# Side-chain swaps in a minibinder for a MarR regulator

The target is a MarR family transcriptional regulator from the Rhizobium/Agrobacterium group.

Target sequence: MHRNPNDPKAVFGGAIVVFARRWRMFIDEKLAESGLTDASWTPLIYLHRLGDGLLQKELAAASGLDESSLVRLIDILSQRGLLERRIDPDDRRARRLYLTDDGRQTAAAIRLQLVALENELLADFSDGDVAAVLGICEGVEAKIEKAKSEIKARG

Starting binder: SKKERAKFMLKIFENTPQILEKLKKNMKEDVIYFSSSGYGYSPSDRVELKREDIEEAIEEFKRKAKENKELLKQ

Here is the predicted structure of the unmutated complex.
């Protein structure tokens, strides 16, 4: 049971974790109906948005993926012909990531499918309701970042 | 292979127009704002999508689906 009208703050953390998992699982399932059966859409979308030439670690940082998970997804995308690794001309030990034409077209389609799906999921809620939820998340994230900075300053 | 890639892309390109037609019909205004990343909130991820942008995308992906169908007939 996810409803506790007497103390919503007591259940907030657990509810958000479960919600985030269910949200992502549902999106993955819907995208799989369009032929994308794994998590590779995330790095594809981020590379499309941020532009060609990113280092793998830069894409990991931007997308929130750990580097080992990203390596596997990049291999999948490369095998599909959607992106390429190229040697950095200024550092031969580094690889930079580039979308192919097929990768760009695929990313554009997936991005629009995500927009449509998310719009459908939120259709019954006002902009005010959604903004309030985002405001809470943003405020809590700021407190988390401050706490993390204070821990590093002590260590 | 080229044939496996074309099958993959055709499926995505064929499904996108139908999804976008539904989005267009459900729009309450002529523009929506969204983040397409799926990873939390980020102001830099916010994009504007106008009704005419959706109409243009529908036609573009129909064309791309047709192109991939022709490749598969090889």
């Amino acid at each position: 049971m996810h409803r506790n009208p007497n103390d919503p703050k007591a259940v907030f953390g657990g509810a958000i974790v479960v919600f985030a998992r269910r949200w992502r699982m549902f999106i993955d399932e819907k995208l799989a109906e369009s032929g994308l059966t794994d998590a590779s859409w995330t790095p594809l979308i981020y590379l499309h948005r941020l532009g060609d030439g990113l280092l793998q670690k830069e894409l990991a940082a931007a997308s929130g993926l750990d580097e080992s998970s990203l390596v596997r997804l990049i291999d999948i995308l490369s095998q599909r012909g959607l992106l390429e690794r190229r040697i950095d001309p200024d550092d031969r030990r580094a690889r930079r990531l580039y979308l192919t034409d097929d990768g760009r077209q695929t990313a554009a389609a997936i991005r629009l499918q995500l927009v449509a799906l998310e719009n459908e999921l939120l259709a019954d809620f006002s902009d005010g309701d959604v903004a309030a939820v985002l405001g809470i998340c943003e405020g809590v994230e700021a407190k988390i970042e401050k706490a993390k900075s204070e821990i590093k300053a002590r260590g | 292979s080229k044939k496996e890639r074309a099958k993959f892309m055709l499926k995505i390109f064929e499904n996108t127009p139908q999804i976008l037609e539904k989005l267009k019909k459900n729009m309450k205004e002529d523009v929506i704002y969204f983040s397409s990343s799926g990873y939390g909130y980020s102001p830099s991820d916010r994009v504007e999508l106008k009704r005419e942008d959706i109409e243009e995308a529908i036609e573009e992906f129909k064309r791309k689906a047709k192109e991939n169908k022709e490749l598969l007939k090889q």

Every structure and every change in binding described here comes from computation, not measurement.

## 1. p.Asn15Tyr and p.Phe61Gln

In the starting binder, the first parent, Asn15 touches target Ser34, and Phe61 covers target Ala108, Ala109 and Leu112. The thing to know about this pair is that it greatly weakens the predicted interaction. No reliable pose emerges. Polar glutamine may suit that nonpolar patch poorly, but either swap could be responsible.

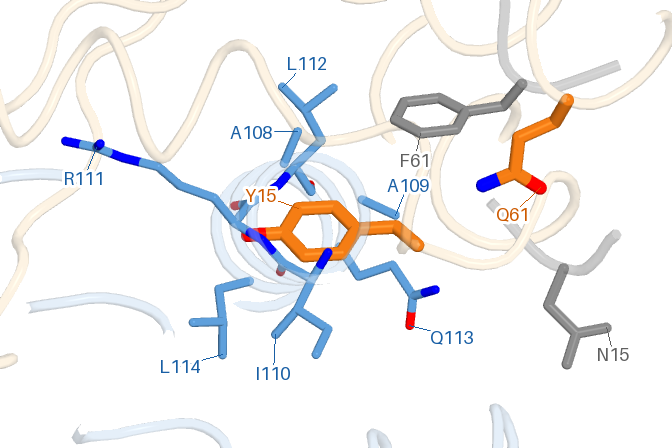
The swaps p.Asn15Tyr and p.Phe61Gln, overlaid on the parent's pose near target Ala109 and Leu112, with old side chains gray, new ones orange and target residues blue. In every panel, a dashed line is a polar contact in that particular model; some don't hold up in repeat predictions, and the text doesn't count them.

## 2. p.Ile19Gln and p.Leu23Tyr

Binder Ile19 rests on target Gln113, and Leu23 on target Ala116 and Asn119. Under these swaps, predicted affinity goes down. Tyr23 keeps both partners, but Gln19 only grazes the target, suggesting that position 19 needs nonpolar bulk.

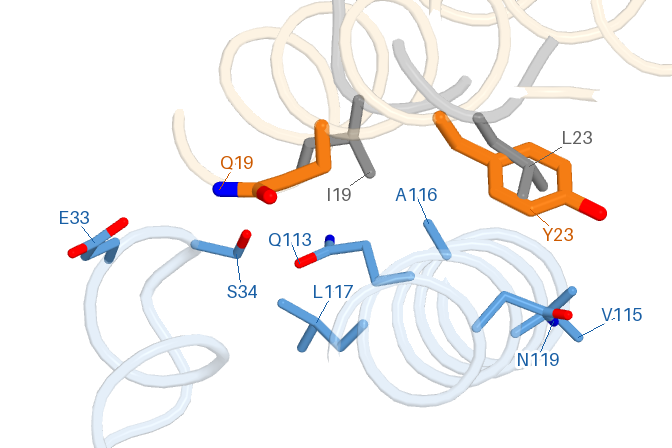
The swaps p.Ile19Gln and p.Leu23Tyr beside target Gln113, Ala116 and Asn119.

## 3. p.Met9Phe, p.Phe34Leu and p.Phe61Tyr

Binder Met9 touches target Asp102, Phe34 meets target Val115, and Phe61 covers the patch around target Ala109. In this variant, the binder's modelled hold is weaker. Phe9 adds target Leu82 and Leu34 keeps its partner. Tyr61 hydrogen-bonds to the backbone of target Ala109 but leaves Ala108 and Leu112. Lost packing may outweigh the gains, though no swap is isolated.

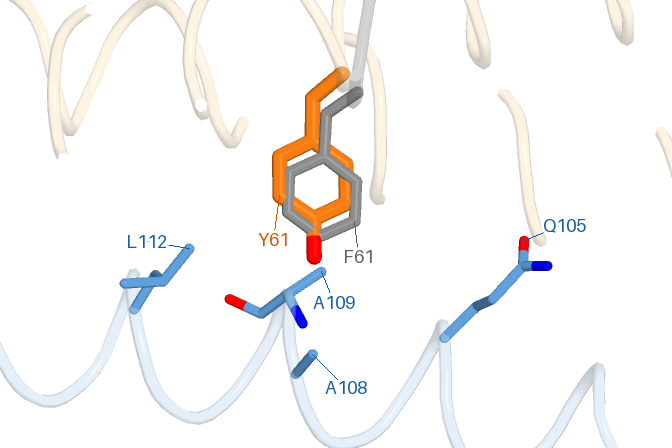
The swap p.Phe61Tyr beside target Ala108, Ala109 and Leu112.

## 4. p.Phe13Leu, p.Thr16Glu and p.Tyr39Asp

Binder Phe13 touches target Gln105 and Ala109, Thr16 meets target Ala109 and hydrogen-bonds to Gln113, and Tyr39 lies against target Tyr46. Consider this trio, which is predicted to worsen binding. Asp39 hydrogen-bonds to target Tyr46, but Leu13 loses steady contact and Glu16 gives up target Gln113. The binder's first helix probably sits less snugly.

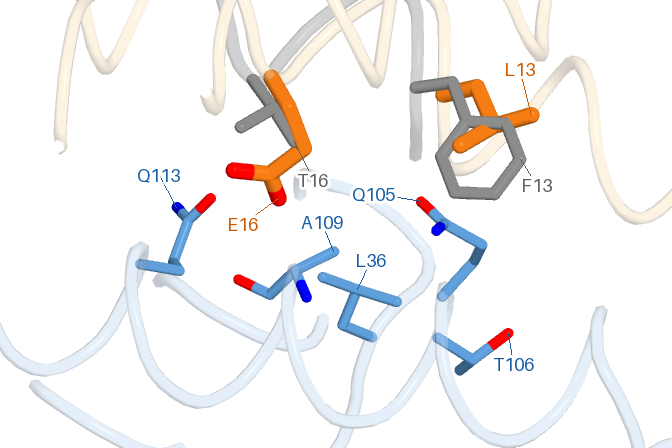
The swaps p.Phe13Leu and p.Thr16Glu near target Gln105, Ala109 and Gln113.

## 5. p.Ile12Leu and p.Leu23Glu

Binder Ile12 only brushes the target, while Leu23 sits on target Ala116 and Asn119. This variant's affinity is estimated to be lower than the parent's. Leu12 settles onto target Thr106 and Ala109, and Glu23 hydrogen-bonds to target Asn119, but binder Phe8 leaves target Arg80 and Leu82. That shift, or a charge against the target's nonpolar Ala116, may be the cost.

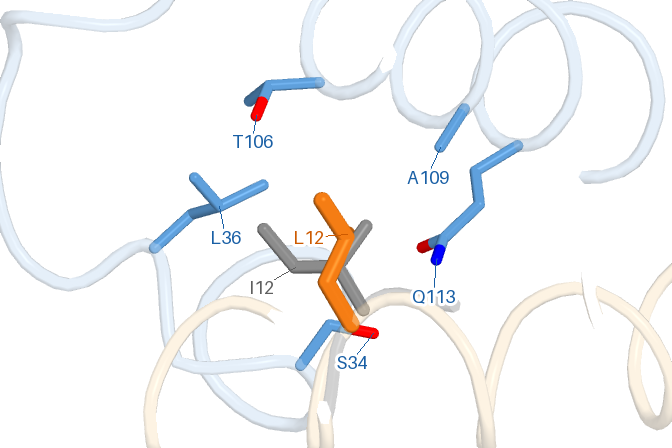
The swap p.Ile12Leu near target Ser34, Thr106 and Ala109.

## 6. p.Ile19Val, p.Leu20Thr and p.Ile32Leu

Binder Ile19, Leu20 and Ile32 meet target Gln113, Leu112 and Val115, respectively. What matters about these swaps is that they weaken the computed interaction. All three new residues merely skim the surface. Valine and threonine are smaller than the residues they replace and probably fall short.

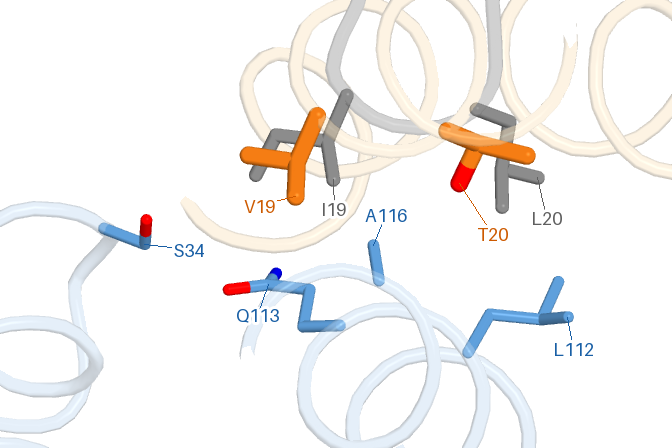
The swaps p.Ile19Val and p.Leu20Thr beside target Leu112, Gln113 and Ala116.

## 7. p.Ser36Met and p.Phe61His

Binder Ser36 grazes target Arg111 from a loop, and Phe61 covers target Ala108, Ala109 and Leu112. Under this pair, predicted affinity drops sharply. There is no dependable pose to inspect. As in variant 1, a more polar residue at position 61 is a plausible but unproven cause.

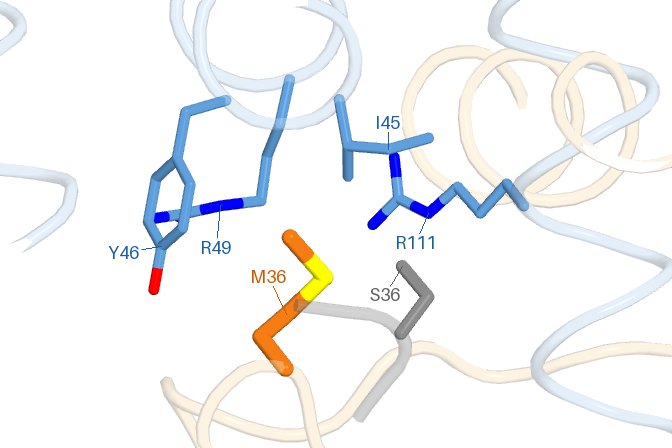
The swap p.Ser36Met, overlaid on the parent's pose near target Tyr46, Arg49 and Arg111.

## 8. p.Lys11Met and p.Asn15Asp

Binder Lys11 touches target Ser34 and Gly35, and binder Asn15 shares that serine. In this variant, the predicted hold is weaker. Met11 retains only target Gly35, while Asp15 stays on target Ser34. Both swaps make the binder more negative near target Glu33, which could be unfavorable.

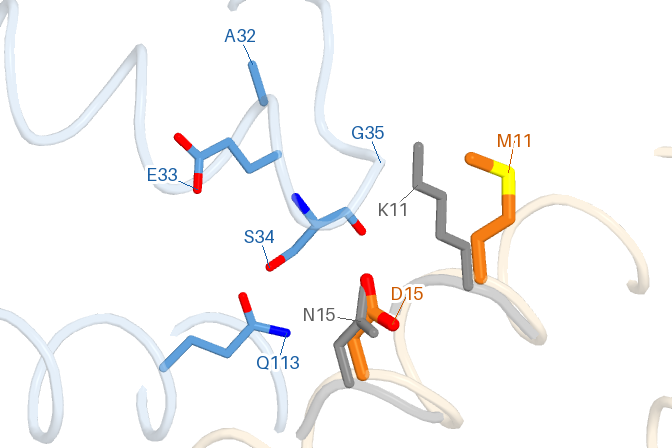
The swaps p.Lys11Met and p.Asn15Asp beside target Glu33, Ser34 and Gly35.

## 9. p.Arg5Thr and p.Phe34Tyr

Binder Arg5 touches target Gly81 and forms a salt bridge with target Asp102, while Phe34 meets target Val115. Consider this pair, which improves predicted binding and becomes the parent. Thr5 trades the salt bridge for a hydrogen bond to the backbone of target Arg80, and Tyr34 adds target Arg111. Either could help, and exposed salt bridges are often cheap to lose.

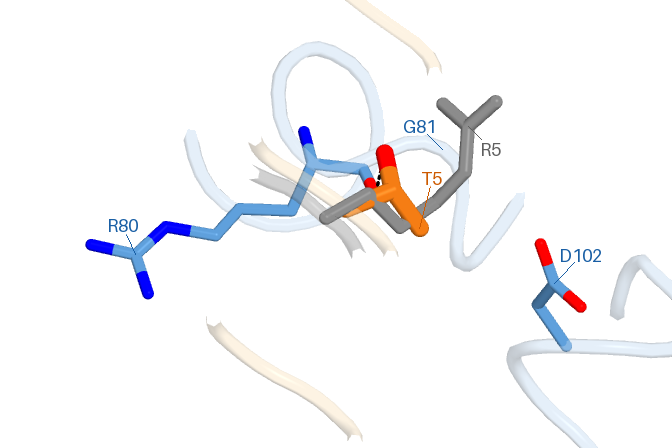
The swap p.Arg5Thr near target Arg80, Gly81 and Asp102.

## 10. p.Met9Phe, p.Tyr39Glu and p.Asp45Ile

Binder Met9 touches target Asp102, Tyr39 now just brushes target Tyr46, and Asp45 has no steady partner. This variant's estimated affinity is below the parent's. Phe9 again reaches target Leu82, but the loop swaps add little. Binder Thr5 loses its hydrogen bond and Tyr41 leaves target Leu134, which may explain the decline.

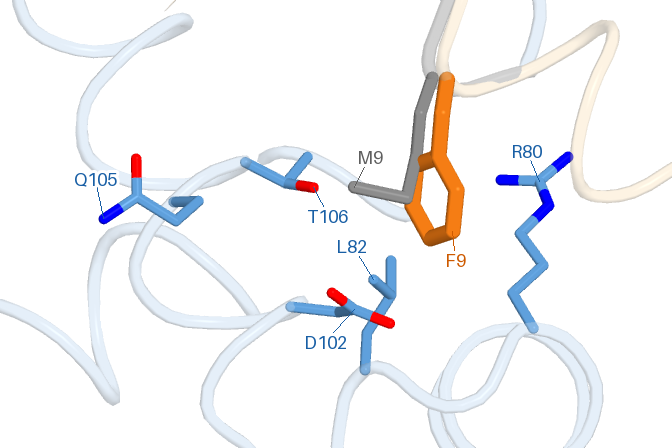
The swap p.Met9Phe near target Leu82 and Asp102.

## 11. p.Ser35Trp and p.Gly38Val

The backbone of binder Ser35 hydrogen-bonds to target Arg111, which binder Gly38 grazes. The thing to know here is that the predicted interaction hardly changes, so the parent stays. Trp35 reaches target Leu134 and Val38 meets target Tyr46. Losing the backbone bond, and binder Thr16's packing against target Gln113, may offset those gains.

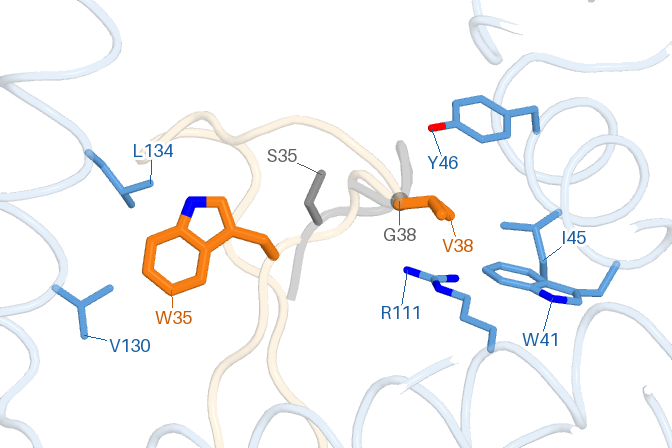
The swaps p.Ser35Trp and p.Gly38Val near target Tyr46, Arg111 and Leu134.

## 12. p.Ala6Ile and p.Phe61Tyr

Binder Ala6 has no steady partner, and Phe61 now rests on target Ala108 and Ala109. Under these swaps, predicted affinity holds about steady, and the parent is retained. Ile6 also finds no partner, while Tyr61 leaves target Ala108 and hydrogen-bonds to the backbone of Ala109. Tyrosine seems tolerable, perhaps because it preserves the six-membered ring.

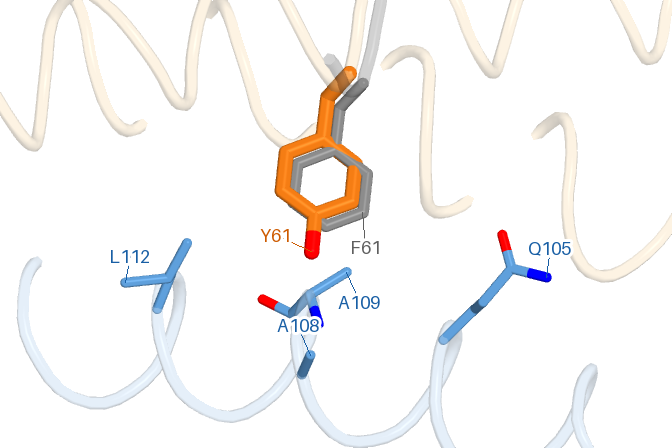
The swap p.Phe61Tyr beside target Gln105, Ala108 and Ala109.

## 13. p.Asn15Leu and p.Leu23Ile

Binder Asn15 touches target Ser34, and Leu23 meets target Ala116 and Asn119. In this variant, the modelled hold is far weaker. Leu15 keeps its partner, Ile23 loses target Asn119, and binder Thr16 stops packing against target Gln113. These modest changes do not explain so large a drop.

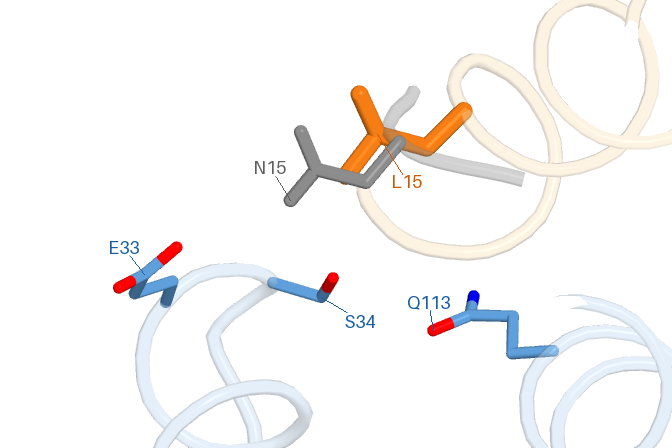
The swap p.Asn15Leu near target Glu33, Ser34 and Gln113.

## 14. p.Pro17Ala and p.Val31Lys

Neither Pro17, in the binder's first helix, nor Val31, in its first strand, steadily touches the target. Consider this pair, which improves computed binding and is carried forward. The new residues make no steady contact either, but binder Phe8 and Ile12 gain target Thr106, and Asn15 hydrogen-bonds to target Ser34. Proline interrupts helical hydrogen bonding, so alanine may seat the helix better, although Lys31 could contribute.

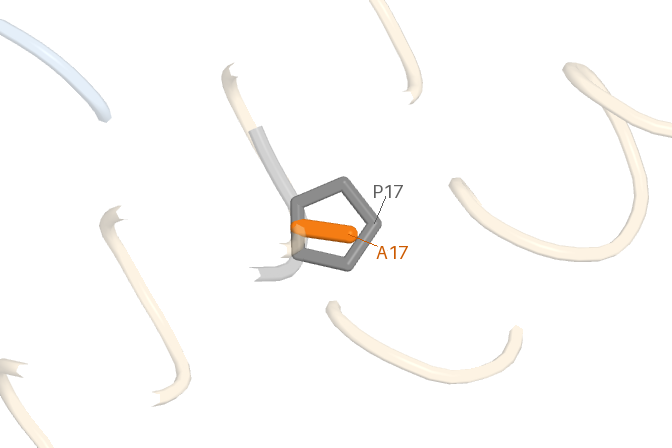
The swap p.Pro17Ala, with no target residue near enough to draw.

## 15. p.Ile12Leu, p.Ile19Leu and p.Phe61Tyr

Binder Ile12 now touches target Ser34, Leu36 and Thr106, Ile19 meets target Gln113, and Phe61 covers target Ala109 and Leu112. This variant's affinity is estimated to be higher than the parent's, and it takes over. Leu12 exchanges target Leu36 for Ala109, Leu19 adds target Leu117, and Tyr61 keeps both partners. Leucine's shape and preference for helices may help. Leu12 and Tyr61 also appeared in discarded variants, so the accompanying swaps probably matter.

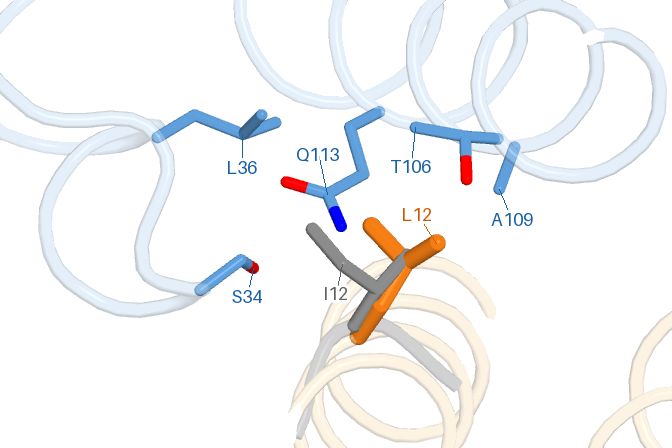
The swap p.Ile12Leu near target Leu36, Thr106 and Ala109.

## 16. p.Phe8His, p.Lys11Arg and p.Tyr34Asp

Binder Phe8 nestles among target Ser34, Gly35, Leu36, Arg80, Leu82 and Thr106. Binder Lys11 touches target Ser34, and Tyr34 meets target Arg111 and Val115. The point about this trio is that it weakens the predicted interaction. Arg11 hydrogen-bonds to the target backbone at Ala32 and Glu33, and Asp34 forms a salt bridge with target Arg111, but His8 has no steady contact. The polar gains apparently cannot repay a vacated pocket.

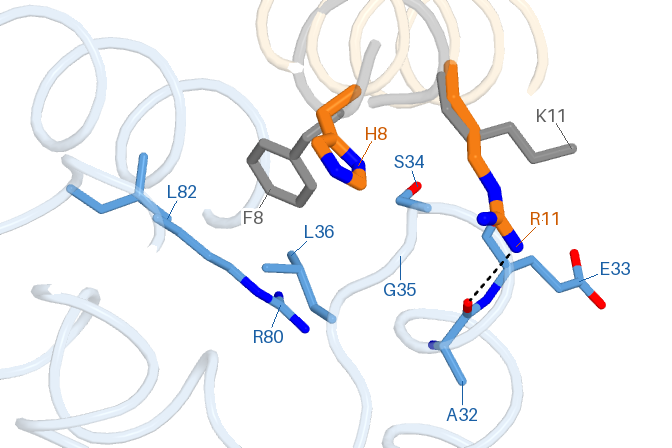
The swaps p.Phe8His and p.Lys11Arg near target Glu33, Leu36 and Leu82.

## 17. p.Phe8Ser and p.Tyr61Phe

Binder Phe8 fills that same pocket, and Tyr61 covers target Ala109 and Leu112. Under these swaps, expected affinity goes down. Phe61 keeps both partners, whereas Ser8 only brushes target Ser34. Losing the ring at position 8 is the likelier cause, though hydrogen bonds to target Gln105 and Arg111 also disappear.

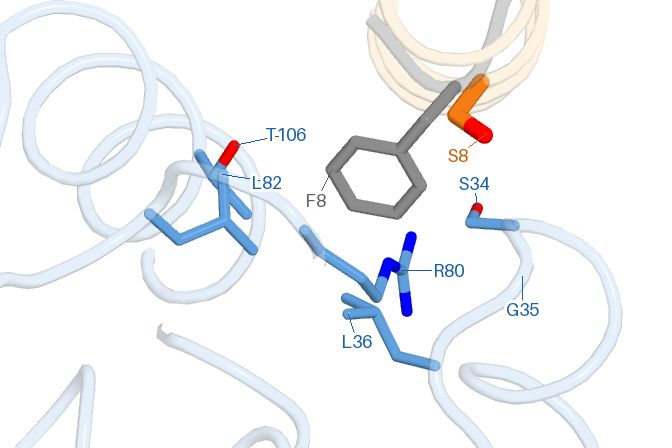
The swap p.Phe8Ser near target Leu36, Arg80 and Leu82.

## What this target wants from a binder

Variant 15 is the best overall, with a confidently modelled interface and far better predicted binding than the start. It carries p.Arg5Thr, p.Ile12Leu, p.Pro17Ala, p.Ile19Leu, p.Val31Lys, p.Phe34Tyr and p.Phe61Tyr.

Final binder: SKKETAKFMLKLFENTAQLLEKLKKNMKEDKIYYSSSGYGYSPSDRVELKREDIEEAIEEYKRKAKENKELLKQ

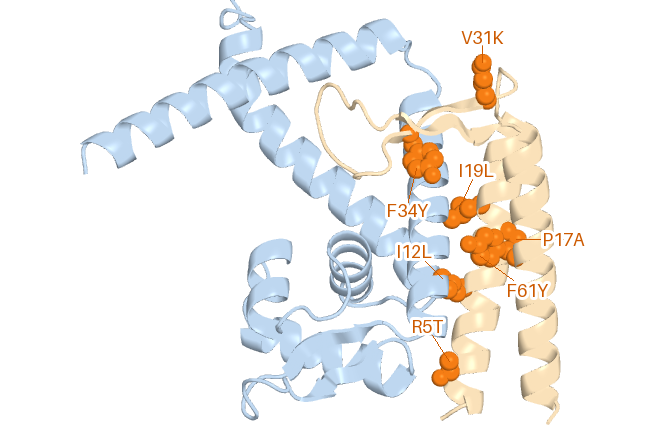
The final complex, with the target pale blue, the binder pale orange and side chains that differ from the start as orange spheres.

Because swaps always came in groups, each positional preference is an inference. The predictions favor a proline-free first helix that carries most of the interface. Its Phe8 fills the pocket by target Leu36 and Leu82, while leucines at binder positions 12, 19, 20 and 23 follow the target helix from Thr106 to Asn119. Small, neutral polar residues supply hydrogen bonds, with binder Thr5, Asn15 and Thr16 reaching target Arg80, Ser34 and Gln113, respectively.

Elsewhere, the predictions favor aromatic rings: tyrosine at binder position 34 against target Arg111 and Val115, and tyrosine or phenylalanine at 61 against target Ala109 and Leu112. They disfavor variants with smaller, polar residues at binder positions 8 or 61, shortened side chains at 19 and 20, or replacements for Asn15 or Leu23, even when new contacts appear elsewhere.